Student: The target is a DUF1850 domain-containing protein from Pseudomonadota, with this sequence: MSACLMIGGVALGLAAGTFELEWTHSVEKIGWRESWRVEDGALHLDEARVRGSGAGMEPGPEARLQNGWWVWAPGLSIPALDLAASGATGAGWRLCADGNCREIGTDPGKAIHLTPC

The starting binder is a 125-residue nanobody, numbered sequentially rather than by an antibody scheme: QVQLQESGGGLVQAGGSLRLSCTTSGFTSSIRIISWFRQAPGEEREFVGAILPGIDLTYYADSVKGRFTISRDNAKNTFYLQMNSLKTEDTAVYYCAADALDFLSGGTYRLYDYWGQGTQVTVSS

This is the structural model for those sequences.
Amino acid sequence: MSACLMIGGVALGLAAGTFELEWTHSVEKIGWRESWRVEDGALHLDEARVRGSGAGMEPGPEARLQNGWWVWAPGLSIPALDLAASGATGAGWRLCADGNCREIGTDPGKAIHLTPC
Amino acid sequence: QVQLQESGGGLVQAGGSLRLSCTTSGFTSSIRIISWFRQAPGEEREFVGAILPGIDLTYYADSVKGRFTISRDNAKNTFYLQMNSLKTEDTAVYYCAADALDFLSGGTYRLYDYWGQGTQVTVSS
Repeated sequence: MSACLMIGGVALGLAAGTFELEWTHSVEKIGWRESWRVEDGALHLDEARVRGSGAGMEPGPEARLQNGWWVWAPGLSIPALDLAASGATGAGWRLCADGNCREIGTDPGKAIHLTPC
Repeated sequence: QVQLQESGGGLVQAGGSLRLSCTTSGFTSSIRIISWFRQAPGEEREFVGAILPGIDLTYYADSVKGRFTISRDNAKNTFYLQMNSLKTEDTAVYYCAADALDFLSGGTYRLYDYWGQGTQVTVSS
């Protein structure tokens, strides 16, 4: 399935219709990964993962650990996504699609707007 | 948008227990992380612990691990910080904060843009 994603005004073709967001939460130092699907004019969050590397992590009864990640299916659908542009508080975001990754939002500024195109 | 309000602070003797509440409202299904921070006078804000509501995964700063427990009540949109074996060093204003999507403006990830006003915890010897 192919789709198109606007990233801060720049179009990106998605051969598989999906992209992943990766970031490390600057305060908690936990790695995050989300798998998004672009379909029917919306963004769908199909899967979320957090790195299970830290001492003192206590999962709830429904959490699943797979290959060092706690994994779940949020099921969220939204028309657009804004990523906070980092400055003093953290690194930006890594967006990966079709085997290619880029860093976005690494400079202070307005949020990076993601929409289907 | 998400709104947060802490309650449950007060005066307690060392070795005692206290439970703080963080009541959330608004688009609470968009909350990715609820975290507790504390700040003593003249010090920087310190991370205490966090819960990921999607899977109830919790984790804590070393200074409170084993003494503090974070939990939630889904029916009340409320998150709790249970503080046991309190020490005078735990005296601080305690804040809850959220990392959430802002659905009304098209879904926005924000790094702890939503904060409560804080609740004072005082531990006397």

What does the site look like?

Tutor: It combines aromatic and aliphatic side chains on strands with loops carrying acidic residues. In the binder's CDR1, Arg32 lies against target Trp32 and forms a salt bridge with Glu34. CDR2 makes backbone hydrogen bonds to target Glu58 and Gly60 and covers Trp70 and Trp72. In CDR3, Asp99 hydrogen-bonds to target His25, while framework Phe37 and Phe47 meet target Val27. All the structures and outcomes here are predictions, with no measured affinities behind them.

Student: What happens with Arg32→Val and Thr108→Lys in the binder?

Tutor: The design scores below the starting sequence. Valine cannot keep the salt bridge to target Glu34, and lysine replaces a CDR3 threonine that touches target Asp82. No reliable pose emerges, so the new contacts are unknown and neither mutation can be singled out.

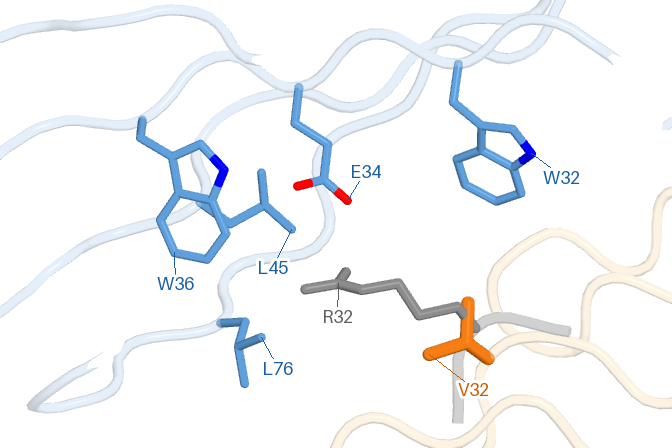
Arg32→Val near target Trp32, Glu34 and Trp36, with the old side chain gray, the new one orange and target residues blue. Throughout, dashed lines are the polar contacts of just the one model drawn; the text follows the consensus of the predictions, so the two can differ.

Student: And Asp102→Gly with Arg110→Glu, both in CDR3?

Tutor: Predicted affinity rises, and this becomes the parent sequence, the one further mutations are made on. Position 102 has no stable contact before or after, and position 110 gives up a faint one with target Ala84. The binder shifts, losing contacts with target Ala63 and Asp82. Glycine may let the loop settle differently, but the contacts don't explain the gain.

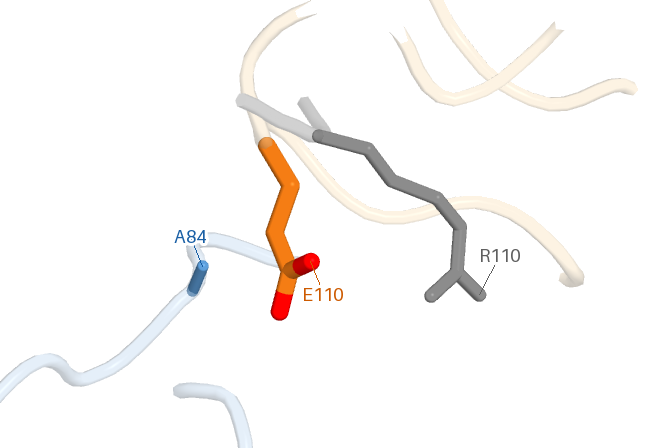
Arg110→Glu beside target Ala84.

Student: What about Leu57→Ile and Tyr109→His?

Tutor: Predicted binding is about the same, so the parent sequence stays. In CDR2, isoleucine keeps target Met57 and Trp70 but loses Pro59. In CDR3, histidine gives up the tyrosine's hydrogen bond to target Glu34 and its packing against Leu81, Leu83 and Trp93. New contacts elsewhere, with target Ala63 and Ser26, may compensate.

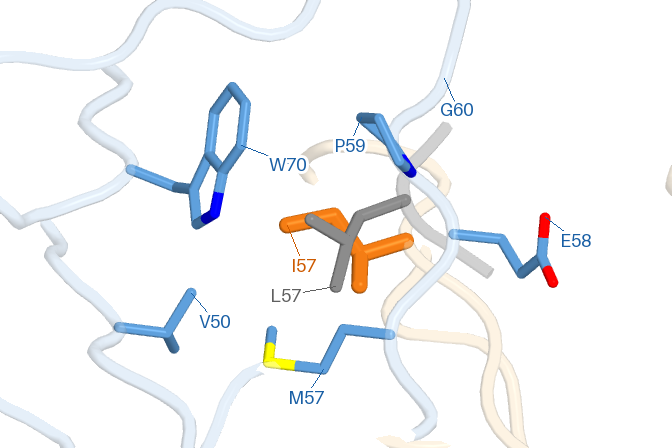
Leu57→Ile among target Met57, Pro59 and Trp70.

Student: How does Arg32→Val fare alongside Asp99→Leu?

Tutor: It is a far poorer predicted binder, with no dependable pose. These hydrophobic side chains can make neither the salt bridge to target Glu34 nor the hydrogen bond to target His25, polar links that plausibly help position the nanobody.

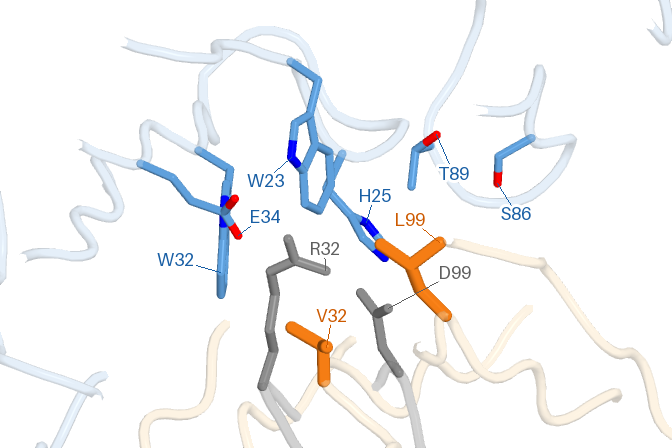
Arg32→Val and Asp99→Leu with target His25, Trp32 and Glu34.

Student: Suppose CDR1 takes Ser30→Gly and Arg32→Lys.

Tutor: That is predicted to weaken binding. Ser30 only grazes target Leu76, whereas Arg32 engages target Trp32 and Glu34. Lysine keeps the charge but lacks arginine's flat guanidinium group, which suits both aromatic rings and carboxylates. Glycine could also loosen the loop, and the pose is too uncertain to tell.

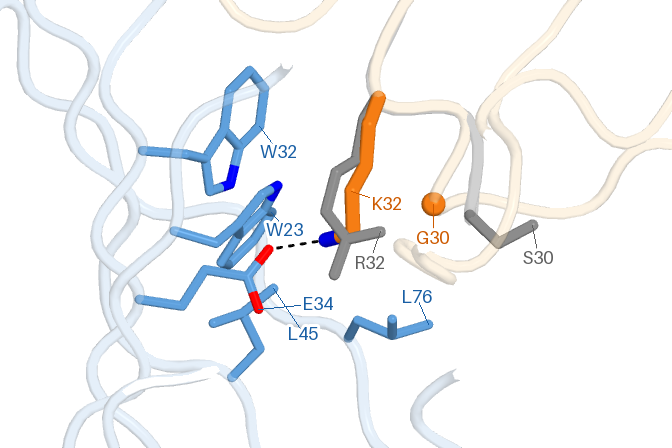
Arg32→Lys and Ser30→Gly near target Trp32, Glu34 and Leu76.

Student: What do Gly54→Tyr, Asp99→Lys and Leu101→Ile do together?

Tutor: Predicted affinity falls sharply. In the parent sequence, Gly54 skims target Trp72, Asp99 bonds to target His25, and Leu101 rests on target Leu76. The variant cannot be placed with confidence. Reversing the charge at 99 is a plausible cause, but so is added bulk at 54.

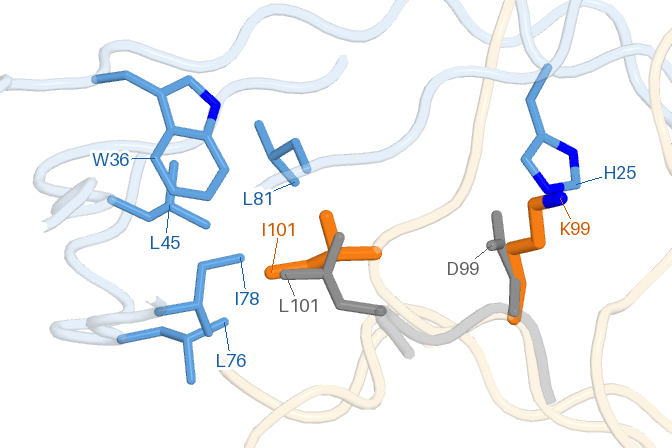
Leu101→Ile and Asp99→Lys near target His25, Trp36 and Leu76, with the variant laid onto the earlier design's pose.

Student: And Thr58→Glu alone, in CDR2?

Tutor: It scores level with the parent sequence and is not kept. The backbone hydrogen bond to target Glu58 gives way to packing against target Met57. Binder Leu57 and Tyr59 lose that methionine, while binder Ile55 gains target Pro59 and Ala63, so the changes may cancel.

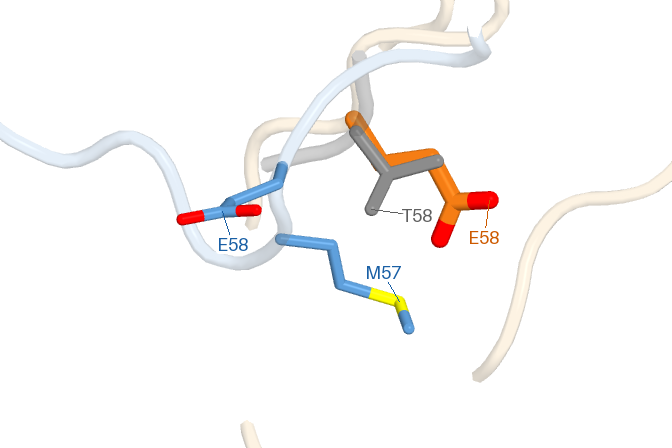
Thr58→Glu beside target Met57 and Glu58.

Student: What about Arg32→Ile by itself?

Tutor: This design is predicted to bind much more weakly, and it has no trustworthy pose. Here position 32 is isolated. A short, branched hydrocarbon apparently cannot replace a side chain that both lies along target Trp32 and pairs with Glu34, which fits the designs carrying valine or lysine there.

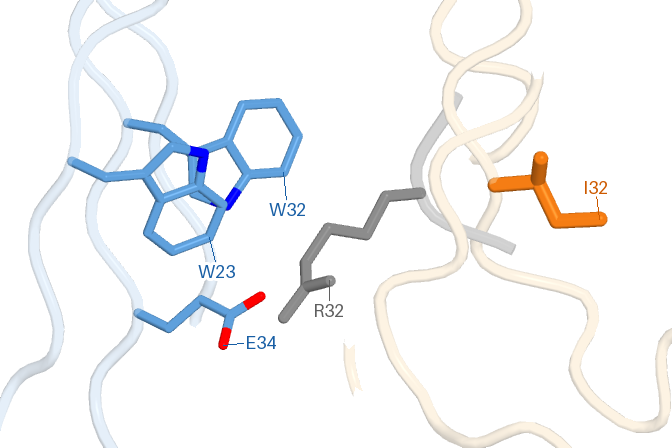
Arg32→Ile with target Trp23, Trp32 and Glu34.

Student: How does Leu104→Lys in CDR3 turn out?

Tutor: It is predicted to bind much more tightly and becomes the parent sequence. Leucine has no persistent contact, while lysine sits at the edge of target Asp82, Leu83 and Ala84. A positive charge probably suits the neighborhood of that aspartate, although such light contacts hardly account for so large a gain.

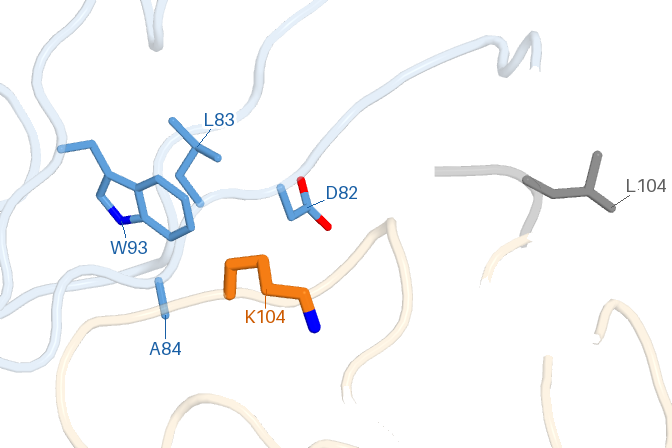
Leu104→Lys near target Asp82, Leu83 and Ala84, with the earlier binder laid onto the variant's pose.

Student: What if CDR2 gets Ile55→Trp and Thr58→Arg?

Tutor: The design scores below the parent sequence. Tryptophan reaches further, to target Trp32, Ala48 and Val50, and hydrogen-bonds to the target backbone. However, the pose shifts and Ile55's backbone bond to target Gly60 is gone. Arg58 keeps the backbone pairing with target Glu58 but loses threonine's additional hydrogen bond. The larger residues may disturb how the loops fit together.

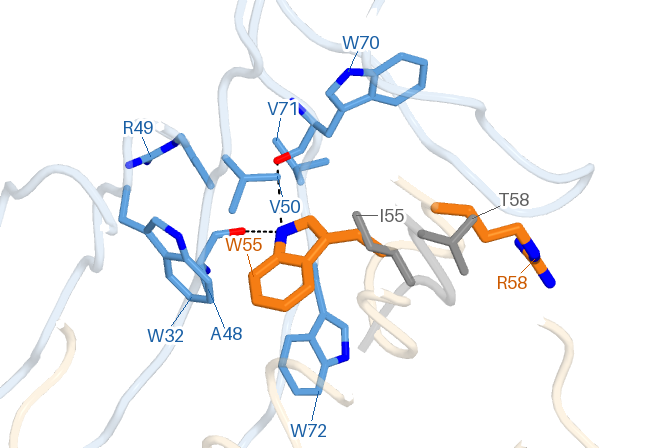
Ile55→Trp and Thr58→Arg with target Trp32, Ala48, Trp70 and Trp72.

Student: And Asp56→Gly, Gly102→Thr and Lys104→Leu?

Tutor: Predicted affinity falls steeply. In a shifted pose, Leu104 nestles against target Trp23, Leu83 and Trp93. Thr102 keeps the backbone bond that Gly102 now makes to target Asp82, and position 56 stays peripheral. These contacts don't explain the loss, though undoing the favorable lysine probably contributes.

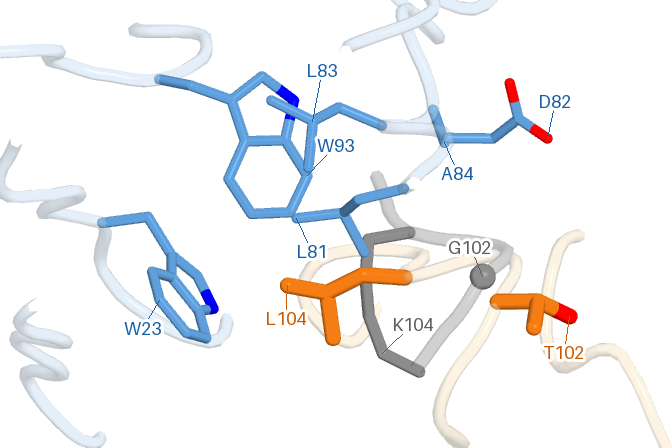
Lys104→Leu and Gly102→Thr near target Trp23, Asp82, Leu83 and Trp93.

Student: What comes of Leu57→Ile, Tyr59→Val and Tyr112→Ala?

Tutor: That is a much poorer predicted binder. Ile57 keeps the leucine's partners, but Val59 no longer reaches target Glu28. In CDR3, Ala112 loses the tyrosine's hydrogen bond to that same glutamate and its packing on target His25, and the binder shifts. Removing the tyrosines is the likelier cause, since Ile57 appears in an earlier neutral design.

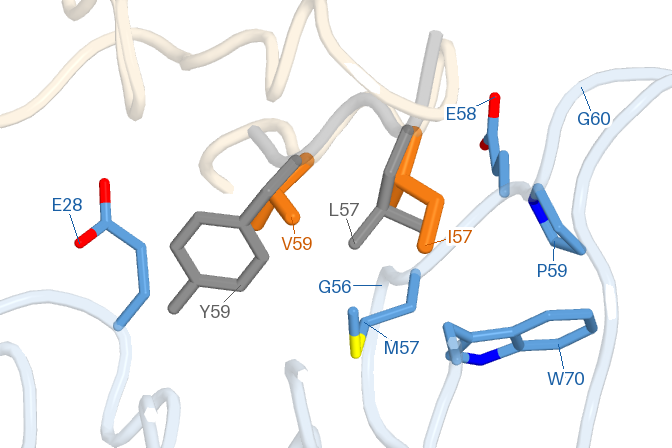
Leu57→Ile and Tyr59→Val with target Glu28, Gly56, Met57 and Trp70.

Student: How about Gly102→Leu alone?

Tutor: It scores far below the parent sequence. Glycine's backbone hydrogen bond to target Asp82 disappears, and leucine finds no lasting contact. The loop may need a small or flexible residue here. Threonine keeps that bond, but its accompanying mutations obscure its own effect.

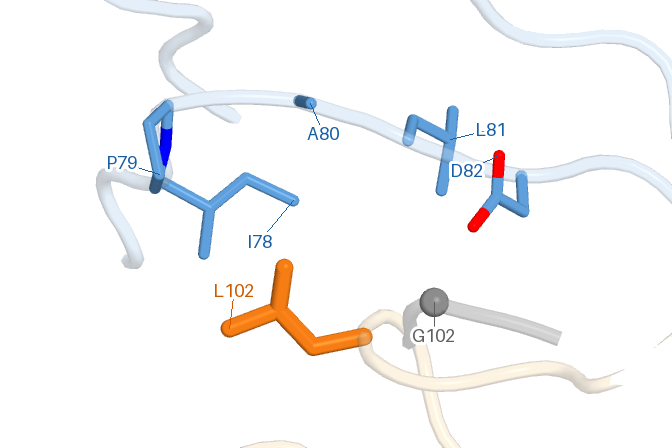
Gly102→Leu beside target Ala80, Leu81 and Asp82.

Student: And Asp56→Ser in CDR2?

Tutor: Predicted affinity is essentially unchanged, and the parent sequence stays. Either residue only brushes target Glu58, Pro59 and Gly60, which suggests that the charge at 56 matters little.

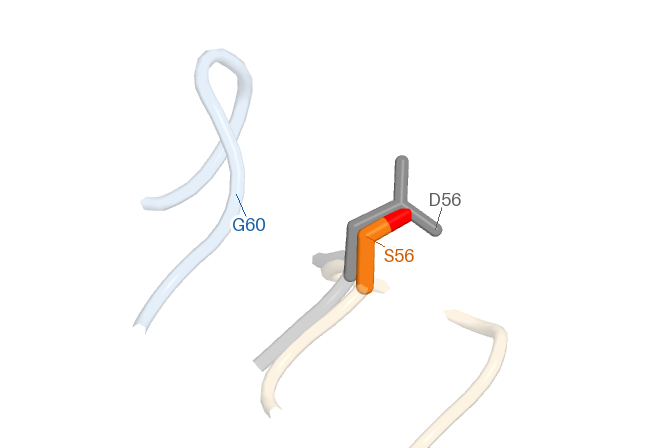
Asp56→Ser beside target Gly60.

Student: What about Asp56→Leu with Ser105→Trp?

Tutor: The pair is predicted to weaken binding. Leu56 remains at the fringe of the same target loop, and position 105 in CDR3 has no regular partner either way. Both add hydrophobic surface with little to bury it against, a possible cost, but the contacts show no clear cause.

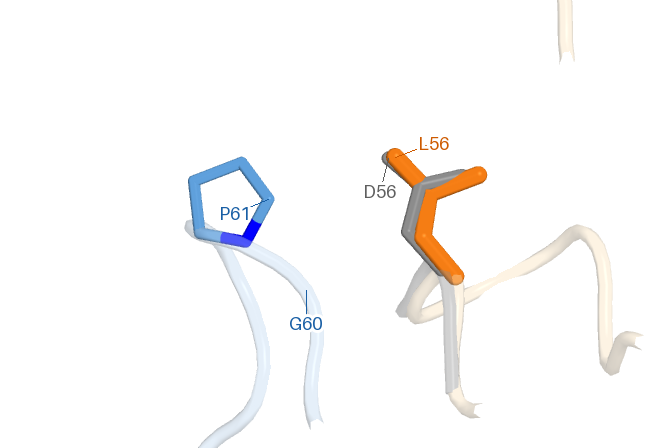
Asp56→Leu near target Gly60 and Pro61.

Student: What does Tyr59→Gly do?

Tutor: Predicted affinity falls a long way. The tyrosine lies against target Glu28 and Gly56, whereas glycine only skims target Ala55 and Gly56. The ring seems to fill space between these target loops, consistent with the design containing Val59.

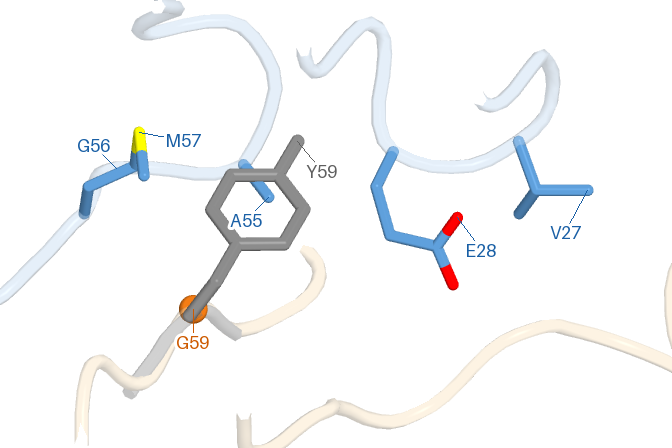
Tyr59→Gly with target Glu28, Ala55 and Gly56.

Student: Suppose the mutations are Ser35→Lys and Lys104→Met.

Tutor: The design is predicted to bind far more weakly. Ser35 in CDR1 sits close to target Glu28, but its replacement merely grazes target His25. Met104 loses the light contacts around target Asp82. The pose moves, and binder Leu101 leaves target Trp36 and Leu76. Crowding at 35, lost charge at 104, or both could be responsible.

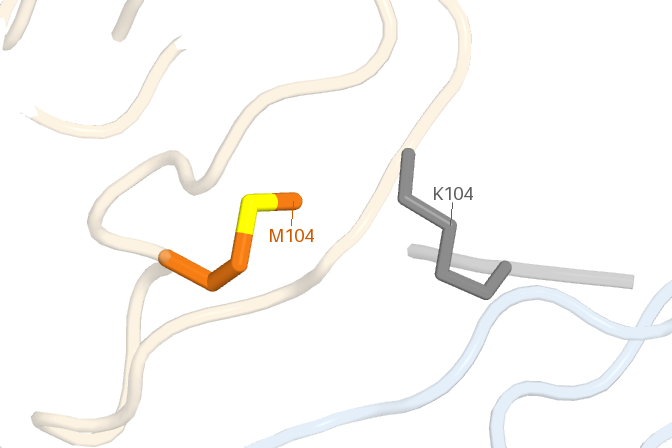
Lys104→Met, with the earlier binder laid onto the variant's pose and no target residue close enough to draw.

Student: And Leu52→Ile, Leu57→Met and Tyr109→Asp?

Tutor: This design scores above the parent sequence and replaces it. In CDR2, Ile52 keeps target Trp32 and Val50 and adds Trp72. The binder's Met57 keeps target Met57, Pro59 and Trp70 and adds Glu58. Tyr109 has no settled contact in the parent sequence, while Asp109 lightly meets target Ala84 and Ser86. A closer hydrophobic fit in CDR2 is plausible, but no single mutation can take the credit.

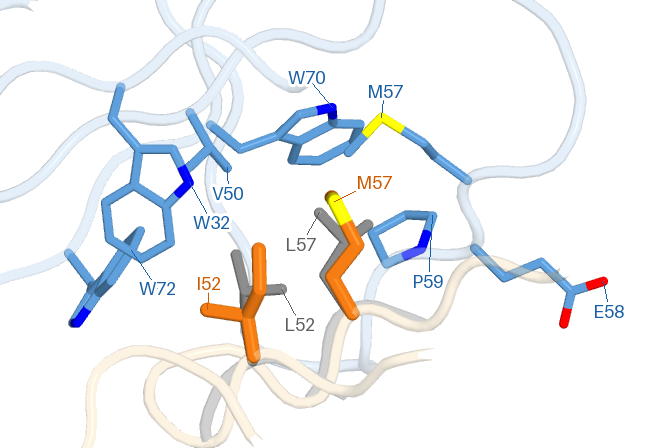
Leu57→Met and Leu52→Ile among target Trp32, Val50, Met57, Trp70 and Trp72.

Student: Which design is best overall?

Tutor: That one, a far better predicted binder than the start, with a confidently modelled interface. It carries Leu52→Ile, Leu57→Met, Asp102→Gly, Leu104→Lys, Tyr109→Asp and Arg110→Glu.

Its sequence is: QVQLQESGGGLVQAGGSLRLSCTTSGFTSSIRIISWFRQAPGEEREFVGAIIPGIDMTYYADSVKGRFTISRDNAKNTFYLQMNSLKTEDTAVYYCAADALGFKSGGTDELYDYWGQGTQVTVSS

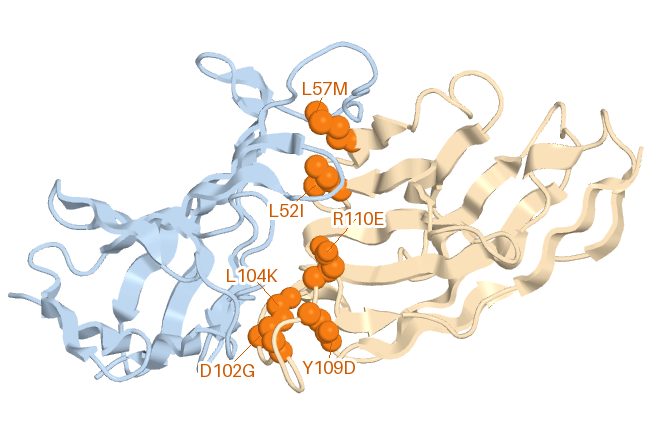
The final complex, with the target pale blue, the binder pale orange and side chains that differ from the start as orange spheres.

Student: So what does this target want from a binder?

Tutor: The predictions most clearly favor arginine at 32 against target Trp32 and Glu34, tyrosine at 59 against target Glu28, and glycine at 102 and lysine at 104 beside target Asp82. Single mutations support each of these.

With less certainty, because the evidence comes from combined mutations, they favor Asp99 and Tyr112 for hydrogen bonds to target His25 and Glu28, and a small polar residue at 35. They also favor medium-sized hydrophobic side chains at 52, 55 and 57 over the target's tryptophans, with the CDR2 backbone paired to target Glu58 and Gly60. Binder position 56 accepts aspartate or serine.

They argue against replacing Arg32, even with lysine, shrinking the interface tyrosines, or putting leucine at 102 or 104. Extra hydrophobic bulk also calls for caution, both at the rim and at 55, where a side chain can touch more of the target while the design is predicted to bind more weakly.